Interviewer: What is the target?

Designer: A thioredoxin family protein from an unclassified Salinisphaera, possibly a single domain of it. The binder is a nanobody. All structures and binding effects discussed here are computed, and none has been measured.

Interviewer: These are the sequences, each numbered sequentially along its chain.

Target: MIGTTRLTPQALEQRLADGGRPLLVTFIKPDCPWCERQIPQLEELAAQWGDRVDIALVDLADDPSLVQTHELRGAPTLMLFQDGQRLGVKNGFQRRQQLDAFLQHHAGDAA

Starting nanobody: QVQLQESGGGLVQPGGSLRLSCAASGTLARIWEIGWYRQAPGKERELVASINFFGYVLYAESVEGRFTISRDNVKNTLYLQMNSLKPEDTAMYYCRDEWNDSWGQGTQVTVSS

A model of the two together, with the target as the first chain:
């Protein structure tokens, strides 16, 4: 998948069960200025990583129980998954360069 | 459940300055993203400035270069320094815990001759 995709909570659950390429999920919420700032950084990241890492947004308004399920304490929160396992978490706004380093550390050479 | 209380509003002439304060009832450092919003009569509430835990800041384009947001985690207080005030800055100003959607009661800023 190339570019950023908005997933429903159900689609997220299915994607985590299916596995495959690493998945970077960004949890967002309504009326979130830092989430709005995050989206362009993810689009830039997708230009470099989109053929190696799936990049998705999940809106917590669609299922607030995800806050408890993933122990979220802020938005945006970025989580990297591989084969249903969480490889890492970034709390709060991340610039593209910080995200490049995060992906390189966990998924770069395996791609 | 941090409670927020704004202060420092008032009447000021165009070109003047004000400093708004937002006192947090608990530990401000535990609020990762906190910001200032404003609402003029008949308009929707809009973002003015926000600051995150790492010190990154966002400003509305209309206030950039004139307003400065800062936080003091020792005093548990969020600040908004407003310089070069204009009549269009007239509004009720609120602080907001961005994650919990908790708002203060607001403080009125009026810029008028």
């Amino acid at each position: 998948m190339i570019g950023t995709t908005r997933l429903t909570p159900q689609a997220l659950e299915q994607r985590l069960a299916d596995g495959g390429r690493p998945l970077l999920v960004t949890f967002i919420k309504p009326d979130c200025p830092w989430c709005e700032r995050q989206i362009p950084q993810l689009e830039e990241l997708a230009a470099q990583w989109g053929d190696r890492v799936d990049i998705a947004l999940v809106d917590l308004a669609d299922d607030p129980s995800l806050v408890q399920t993933h122990e979220l304490r802020g938005a945006p929160t970025l989580m990297l998954f591989q084969d249903g396992q969480r490889l890492g978490v970034k709390n709060g706004f991340q610039r593209r360069q910080q995200l490049d380093a995060f992906l390189q550390h966990h998924a770069g050479d395996a791609a | 459940q941090v409670q927020l209380q704004e202060s420092g509003g008032g009447l000021v002439q165009p070109g003047g300055s004000l400093r708004l304060s937002c006192a947090a009832s608990g530990t401000l450092a535990r609020i990762w993203e906190i910001g200032w919003y404003r609402q003029a009569p008949g308009k929707e509430r809009e973002l003015v400035a926000s600051i995150n835990f790492f010190g990154y800041v966002l400003y509305a384009e209309s206030v950039e270069g004139r307003f400065t947001i800062s936080r003091d985690n020792v005093k548990n207080t969020l600040y908004l320094q407003m310089n070069s005030l204009k009549p269009e800055d007239t509004a009720m100003y609120y602080c907001r815990d961005e994650w919990n959607d908790s708002w203060g009661q607001g403080t009125q800023v009026t810029v008028s001759s």

Where is the site?

Designer: It centres on the target's Pro33, Trp34 and Arg37, in a helix. Nearby are the loop from Lys29 to Asp31, the helical Leu60 and Val67, and the stretches from Leu72 to Thr77 and Asn91 to Gln94. Each variant is compared with the baseline, the best design so far.

Interviewer: What does S50N do?

Designer: Predicted affinity is much lower. The binder's Ser50, in CDR2, hydrogen-bonds to the target's Trp34 and rests against it. Asparagine can also form hydrogen bonds but may be too long here. The variant has no reliable pose, so that remains an inference.

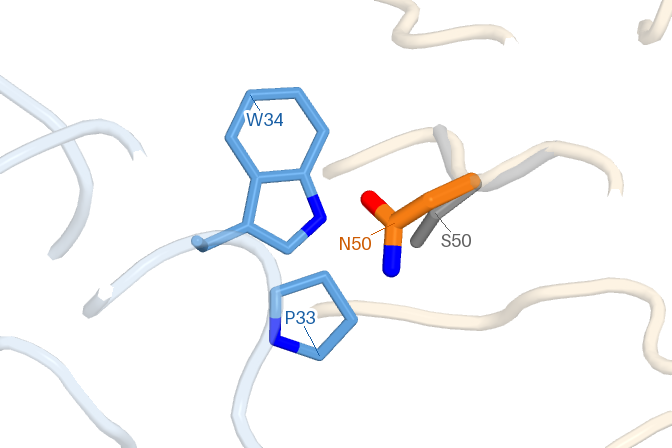
S50N overlaid on the baseline pose near the target's Pro33 and Trp34, with the old side chain gray, the new one orange and target residues blue. Dashes in these pictures mark polar contacts in a single prediction; some don't hold up in repeat predictions, and the text doesn't count them.

Interviewer: And N52D, in the same loop?

Designer: It is predicted to be very harmful. The binder's Asn52 also lies against the target's Trp34. Aspartate keeps the shape but puts a charge beside an aromatic ring, which may be costly. No dependable complex emerges.

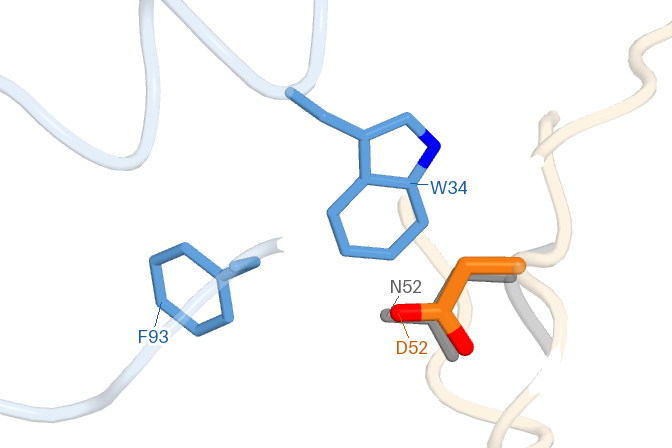
N52D overlaid on the baseline pose, with the target's Trp34 and Phe93.

Interviewer: How about W32Y+D101S?

Designer: That variant is predicted to bind far worse. In CDR1, Trp32 covers the target's Arg73, Gly74 and Asn91, while Asp101 in CDR3 forms a salt bridge with the target's Lys29. Both roles change at once and the pose becomes uncertain, so neither replacement can be singled out.

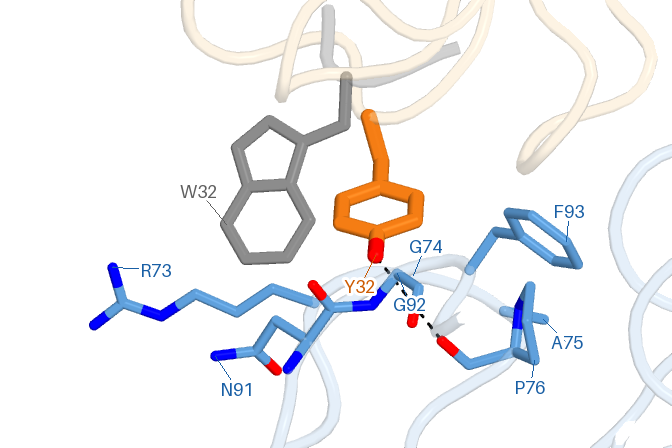
W32Y beside the target's Arg73 to Pro76 and Asn91 to Phe93.

Interviewer: What happens with N52Y+F54T?

Designer: Predicted affinity is sharply lower. In CDR2, a large ring replaces Asn52 beside the target's Trp34, and threonine replaces Phe54, which only grazes the target's Asn91. Crowding at 52 is plausible, but there is no trustworthy pose to check.

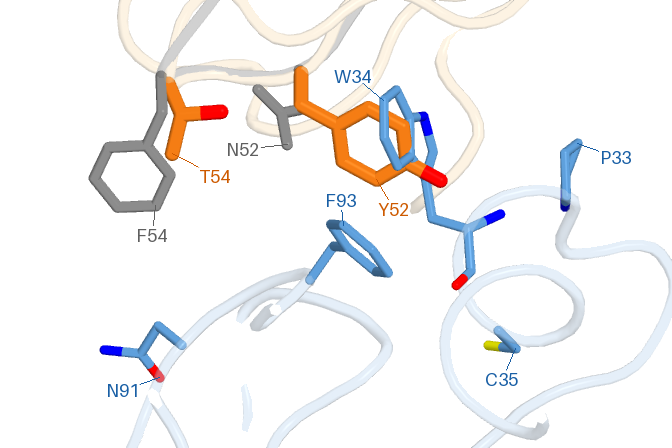
N52Y+F54T overlaid on the baseline pose, around the target's Trp34, Asn91 and Phe93.

Interviewer: And W99D, in CDR3?

Designer: It is predicted to be severely harmful, leaving no convincing pose. The binder's Trp99 nestles among the target's Lys29, Leu60, Val67 and Leu72 to Ala75. A small charged side chain would probably leave that largely nonpolar pocket unfilled and be poorly solvated there.

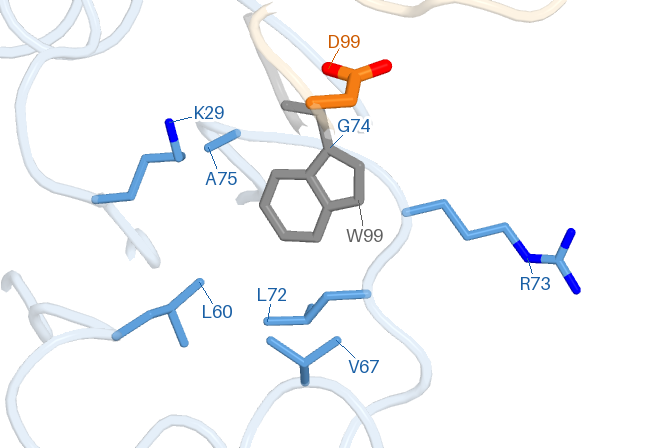
W99D overlaid on the baseline pose, among the target's Lys29, Leu60, Val67 and Leu72 to Ala75.

Interviewer: What if S50N returns as S50N+D101G?

Designer: The pair is predicted to bind much worse, again without a settled pose. It alters the binder's hydrogen-bond partner for Trp34 and removes the charge facing Lys29. S50N alone already carries a heavy penalty, so this says little about glycine at 101.

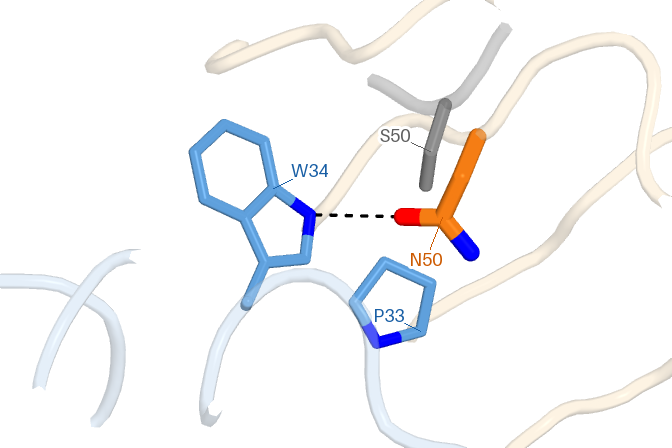
S50N beside the target's Pro33 and Trp34.

Interviewer: What about L58T?

Designer: Predicted affinity is far lower. Leu58, in CDR2, spans the target's Pro33, Trp34 and Arg37. Threonine is shorter and more polar, so it likely cannot cover that surface, though the variant's placement is too uncertain to show it.

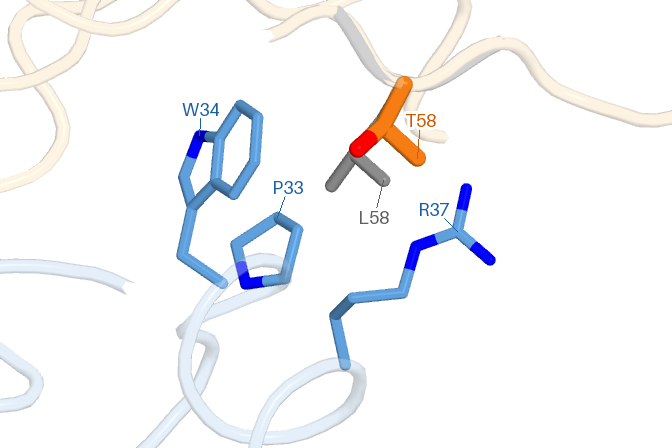
L58T overlaid on the baseline pose, with the target's Pro33, Trp34 and Arg37.

Interviewer: How does R30D+E33S fare, in CDR1?

Designer: It is predicted to be helpful and becomes the baseline. Binder position 30 has no lasting target contact either way. Glu33 lies against the target's Trp34, whereas serine only brushes it. The binder's Trp32 gains contact with Gly92, while Ser50 loses its packing on Trp34. Removing a bulky charge beside that ring may let the loop settle, but either replacement could be responsible.

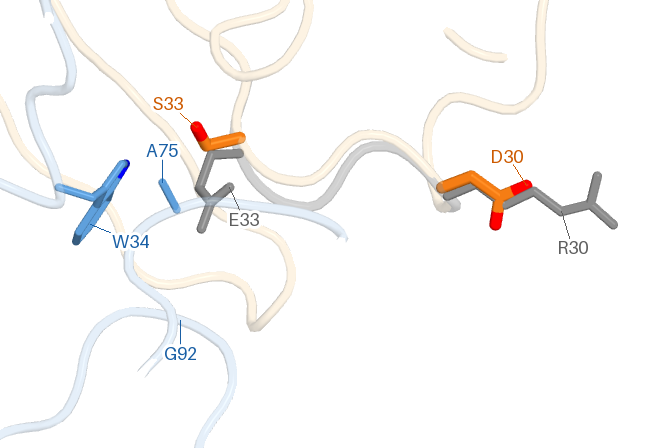
R30D+E33S, with the target's Trp34, Ala75 and Gly92.

Interviewer: And V57T?

Designer: It is predicted to be harmless, with no clear gain, so valine stays. This CDR2 residue hardly reaches the target's Trp34, and the similarly sized threonine adds just a glancing contact with Arg37. Such a peripheral position seems to tolerate a hydroxyl.

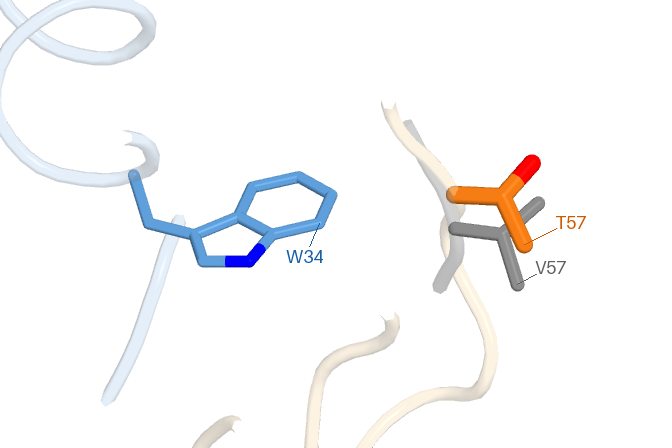
V57T near the target's Trp34.

Interviewer: What does S33Y do?

Designer: It is predicted to bind much worse. The tyrosine presses against the target's Trp34 and Gly92 and hydrogen-bonds to the Phe93 backbone. Yet the binder's Trp32 loses Gly92, and its Glu98 loses Pro33. The ring seems to make its own contacts at its neighbours' expense.

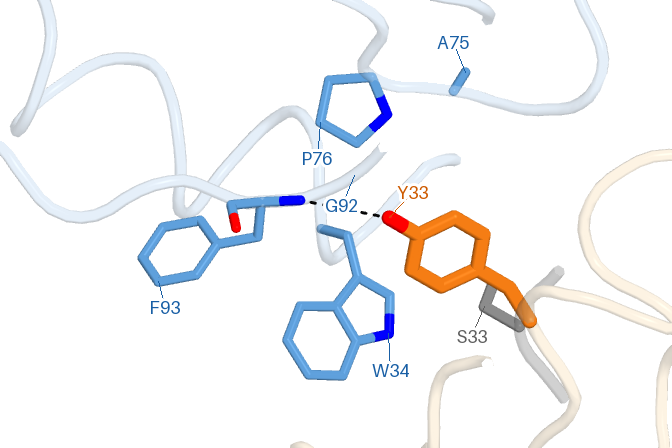
S33Y among the target's Trp34, Ala75, Pro76, Gly92 and Phe93.

Interviewer: And W32F?

Designer: Predicted affinity is higher, and the replacement is carried forward. In the baseline, Trp32 lies on the target's Arg73, Gly74, Asn91 and Gly92 and hydrogen-bonds to the Ala75 backbone. Phenylalanine gives up that bond but keeps the other contacts and packs against Ala75. The smaller ring probably sits more snugly on this glycine-rich surface.

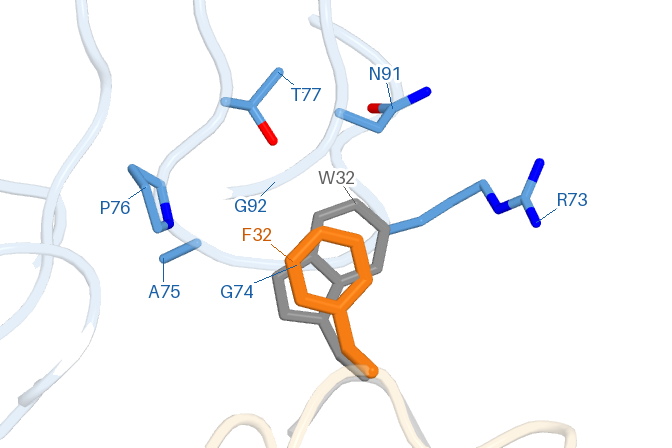
W32F beside the target's Arg73 to Thr77, Asn91 and Gly92.

Interviewer: What comes of F54L+Y56Q?

Designer: This variant is predicted to bind better and takes over as the baseline. Leu54, like phenylalanine, only skims the target's Asn91, Phe93 and Gln94, and it no longer reaches Gly92. Gln56 keeps tyrosine's contact with Trp34 but loses Phe93. These contacts do not explain the gain, and the two CDR2 replacements cannot be separated.

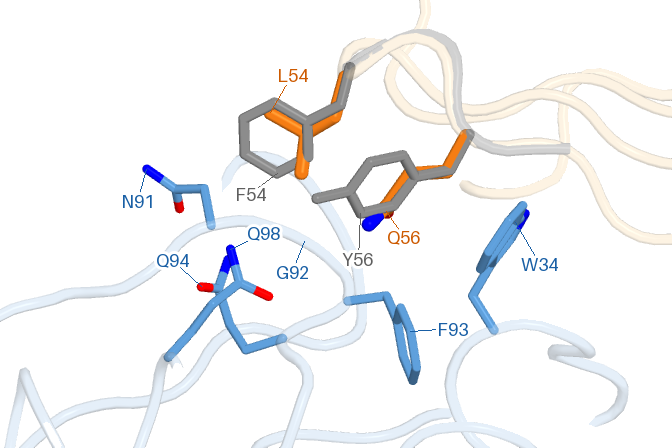
F54L+Y56Q, with the target's Trp34, Asn91 to Gln94, and Gln98.

Interviewer: How about F32L?

Designer: Predicted affinity is much lower. Where the binder's Phe32 covers Arg73, Gly74, Ala75, Asn91 and Gly92, leucine meets only Gly74. Being hydrophobic appears insufficient, and a flat ring seems necessary to bridge the two target segments.

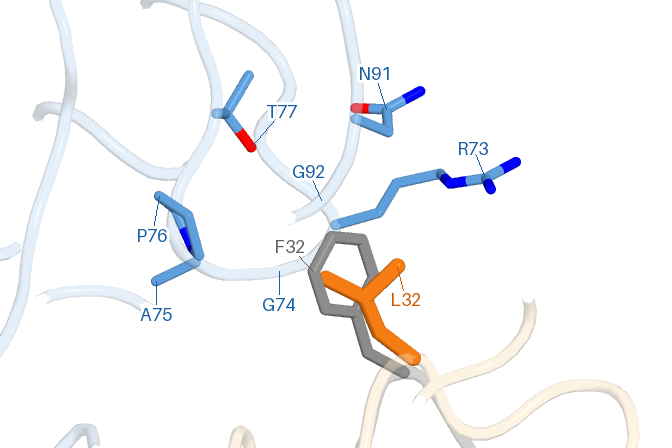
F32L beside the target's Arg73 to Thr77, Asn91 and Gly92.

Interviewer: And L54R+Q56I?

Designer: Predicted affinity is essentially unchanged, and so the baseline stands. Arg54 trades leucine's faint contacts for a hydrogen bond to the target's Phe93 backbone, and Ile56 meets Trp34 as glutamine does. Meanwhile the binder's Glu98 loses its packing on Pro33. Gains and losses may cancel, or these positions may simply be permissive.

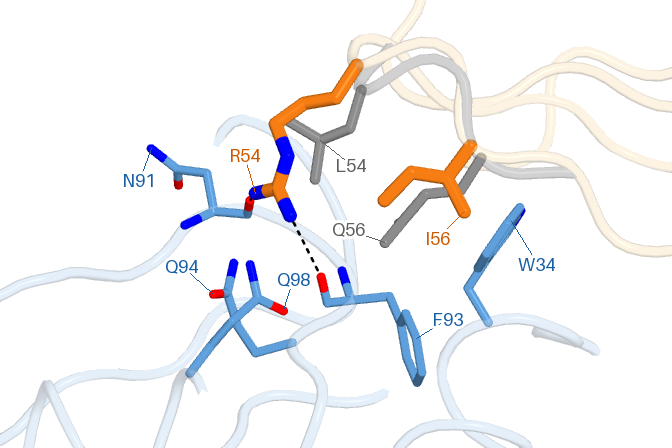
L54R+Q56I, with the target's Trp34, Asn91, Phe93, Gln94 and Gln98.

Interviewer: What about S33L+E98I?

Designer: The pair is predicted to be very harmful. Leu33 leans more fully on the target's Trp34, and Ile98, in CDR3, keeps glutamate's backbone hydrogen bond to Lys29 and its contact with Pro33. However, the binder's Phe32 loses Ala75 and Gly92, and Asp101 loses its salt bridge. Bulk at 33 would echo the tyrosine result, but E98I may contribute too.

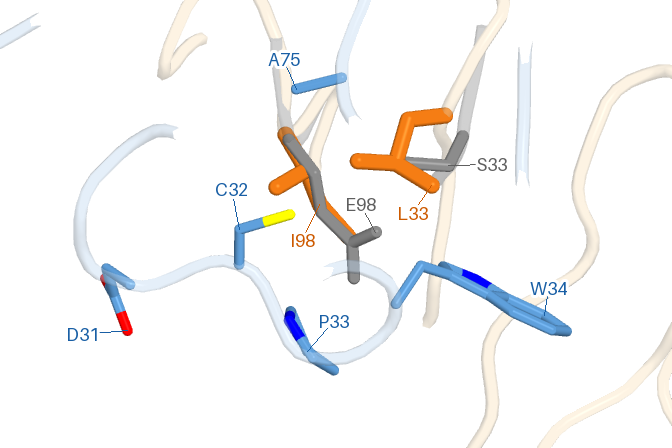
S33L+E98I beside the target's Asp31 to Trp34, and Ala75.

Interviewer: And L58I?

Designer: That replacement is predicted to be harmless but no improvement, so leucine remains. Isoleucine covers the same target residues, Pro33, Trp34 and Arg37. Set beside threonine, it suggests that size and nonpolar character matter more than branching.

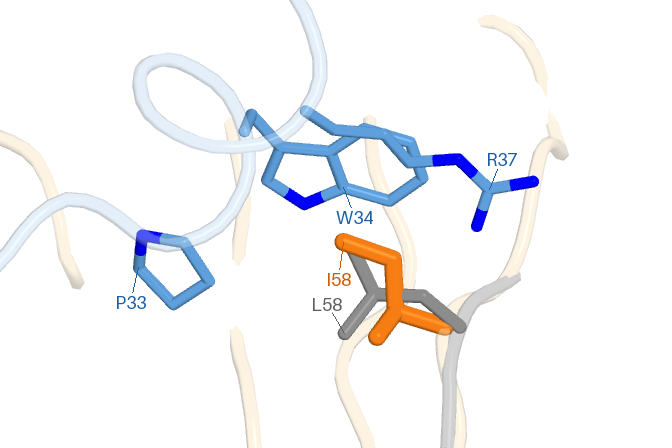
L58I against the target's Pro33, Trp34 and Arg37.

Interviewer: How does L58Y+E98V do?

Designer: It is predicted to bind far worse, with no credible pose. Leu58 and Glu98 both touch the target's Pro33 in the baseline. Tyrosine may be too large, or valine may disturb CDR3, but neither is seen alone.

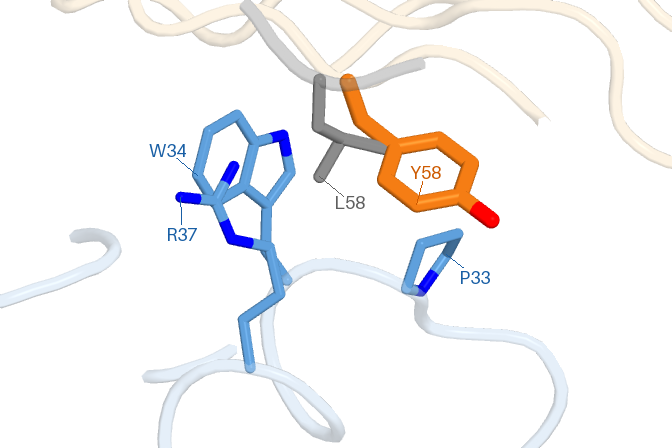
L58Y beside the target's Pro33, Trp34 and Arg37.

Interviewer: And W99F+D101N?

Designer: Predicted affinity is about the same, and the baseline is kept. Phe99 retains all of tryptophan's target partners except Leu72, while Asn101 gives up the Lys29 salt bridge and makes no stable contact. A smaller ring apparently suffices, and the salt bridge looks dispensable, at least in this combination.

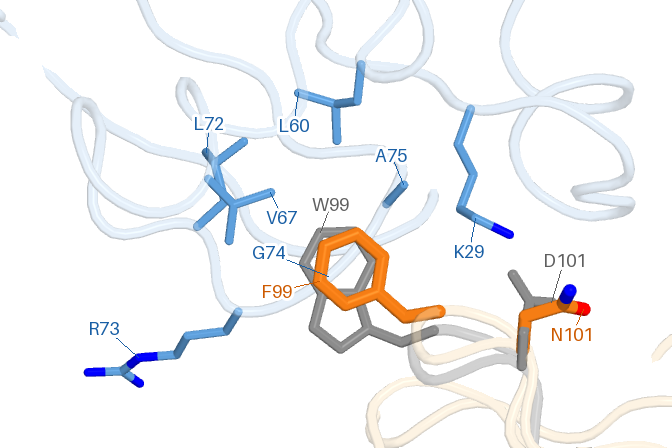
W99F+D101N, with the target's Lys29, Leu60, Val67 and Leu72 to Ala75.

Interviewer: Which design is best overall?

Designer: The one carrying R30D+W32F+E33S+F54L+Y56Q. It is predicted to bind far better than the starting nanobody, and its interface is modelled with confidence.

Its sequence: QVQLQESGGGLVQPGGSLRLSCAASGTLADIFSIGWYRQAPGKERELVASINFLGQVLYAESVEGRFTISRDNVKNTLYLQMNSLKPEDTAMYYCRDEWNDSWGQGTQVTVSS

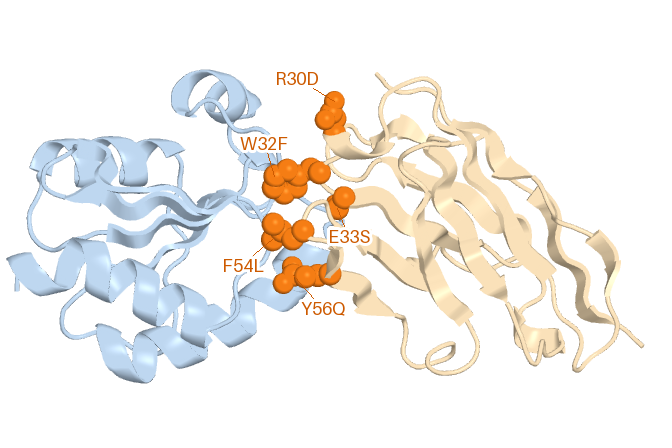
The whole final complex, with the target pale blue, the binder pale orange and the side chains that differ from the start as orange spheres.

Interviewer: So what does this target want from a binder?

Designer: The predictions favor aromatic rings at two binder positions. At 99, tryptophan fills the pocket by the target's Leu60 and Val67, and phenylalanine also serves alongside D101N. At 32, phenylalanine best spans the target's Arg73 to Ala75, Asn91 and Gly92.

Around the target's Pro33 and Trp34, they favor serine at binder position 50, asparagine at 52, leucine or isoleucine at 58, and a small residue at 33. Binder positions 54, 56 and 57 allow more variety. The best design also keeps Leu47 on the target's Pro33, Phe53 on Asn91 and Arg96 on Asp31, though no variant probes them, and Glu98 with its backbone hydrogen bond to Lys29.

They argue against aspartate at 52 or 99, asparagine at 50, threonine at 58, leucine at 32 and bulk at 33. An added contact is a poor trade in these models when it pushes the neighbouring side chains off the target.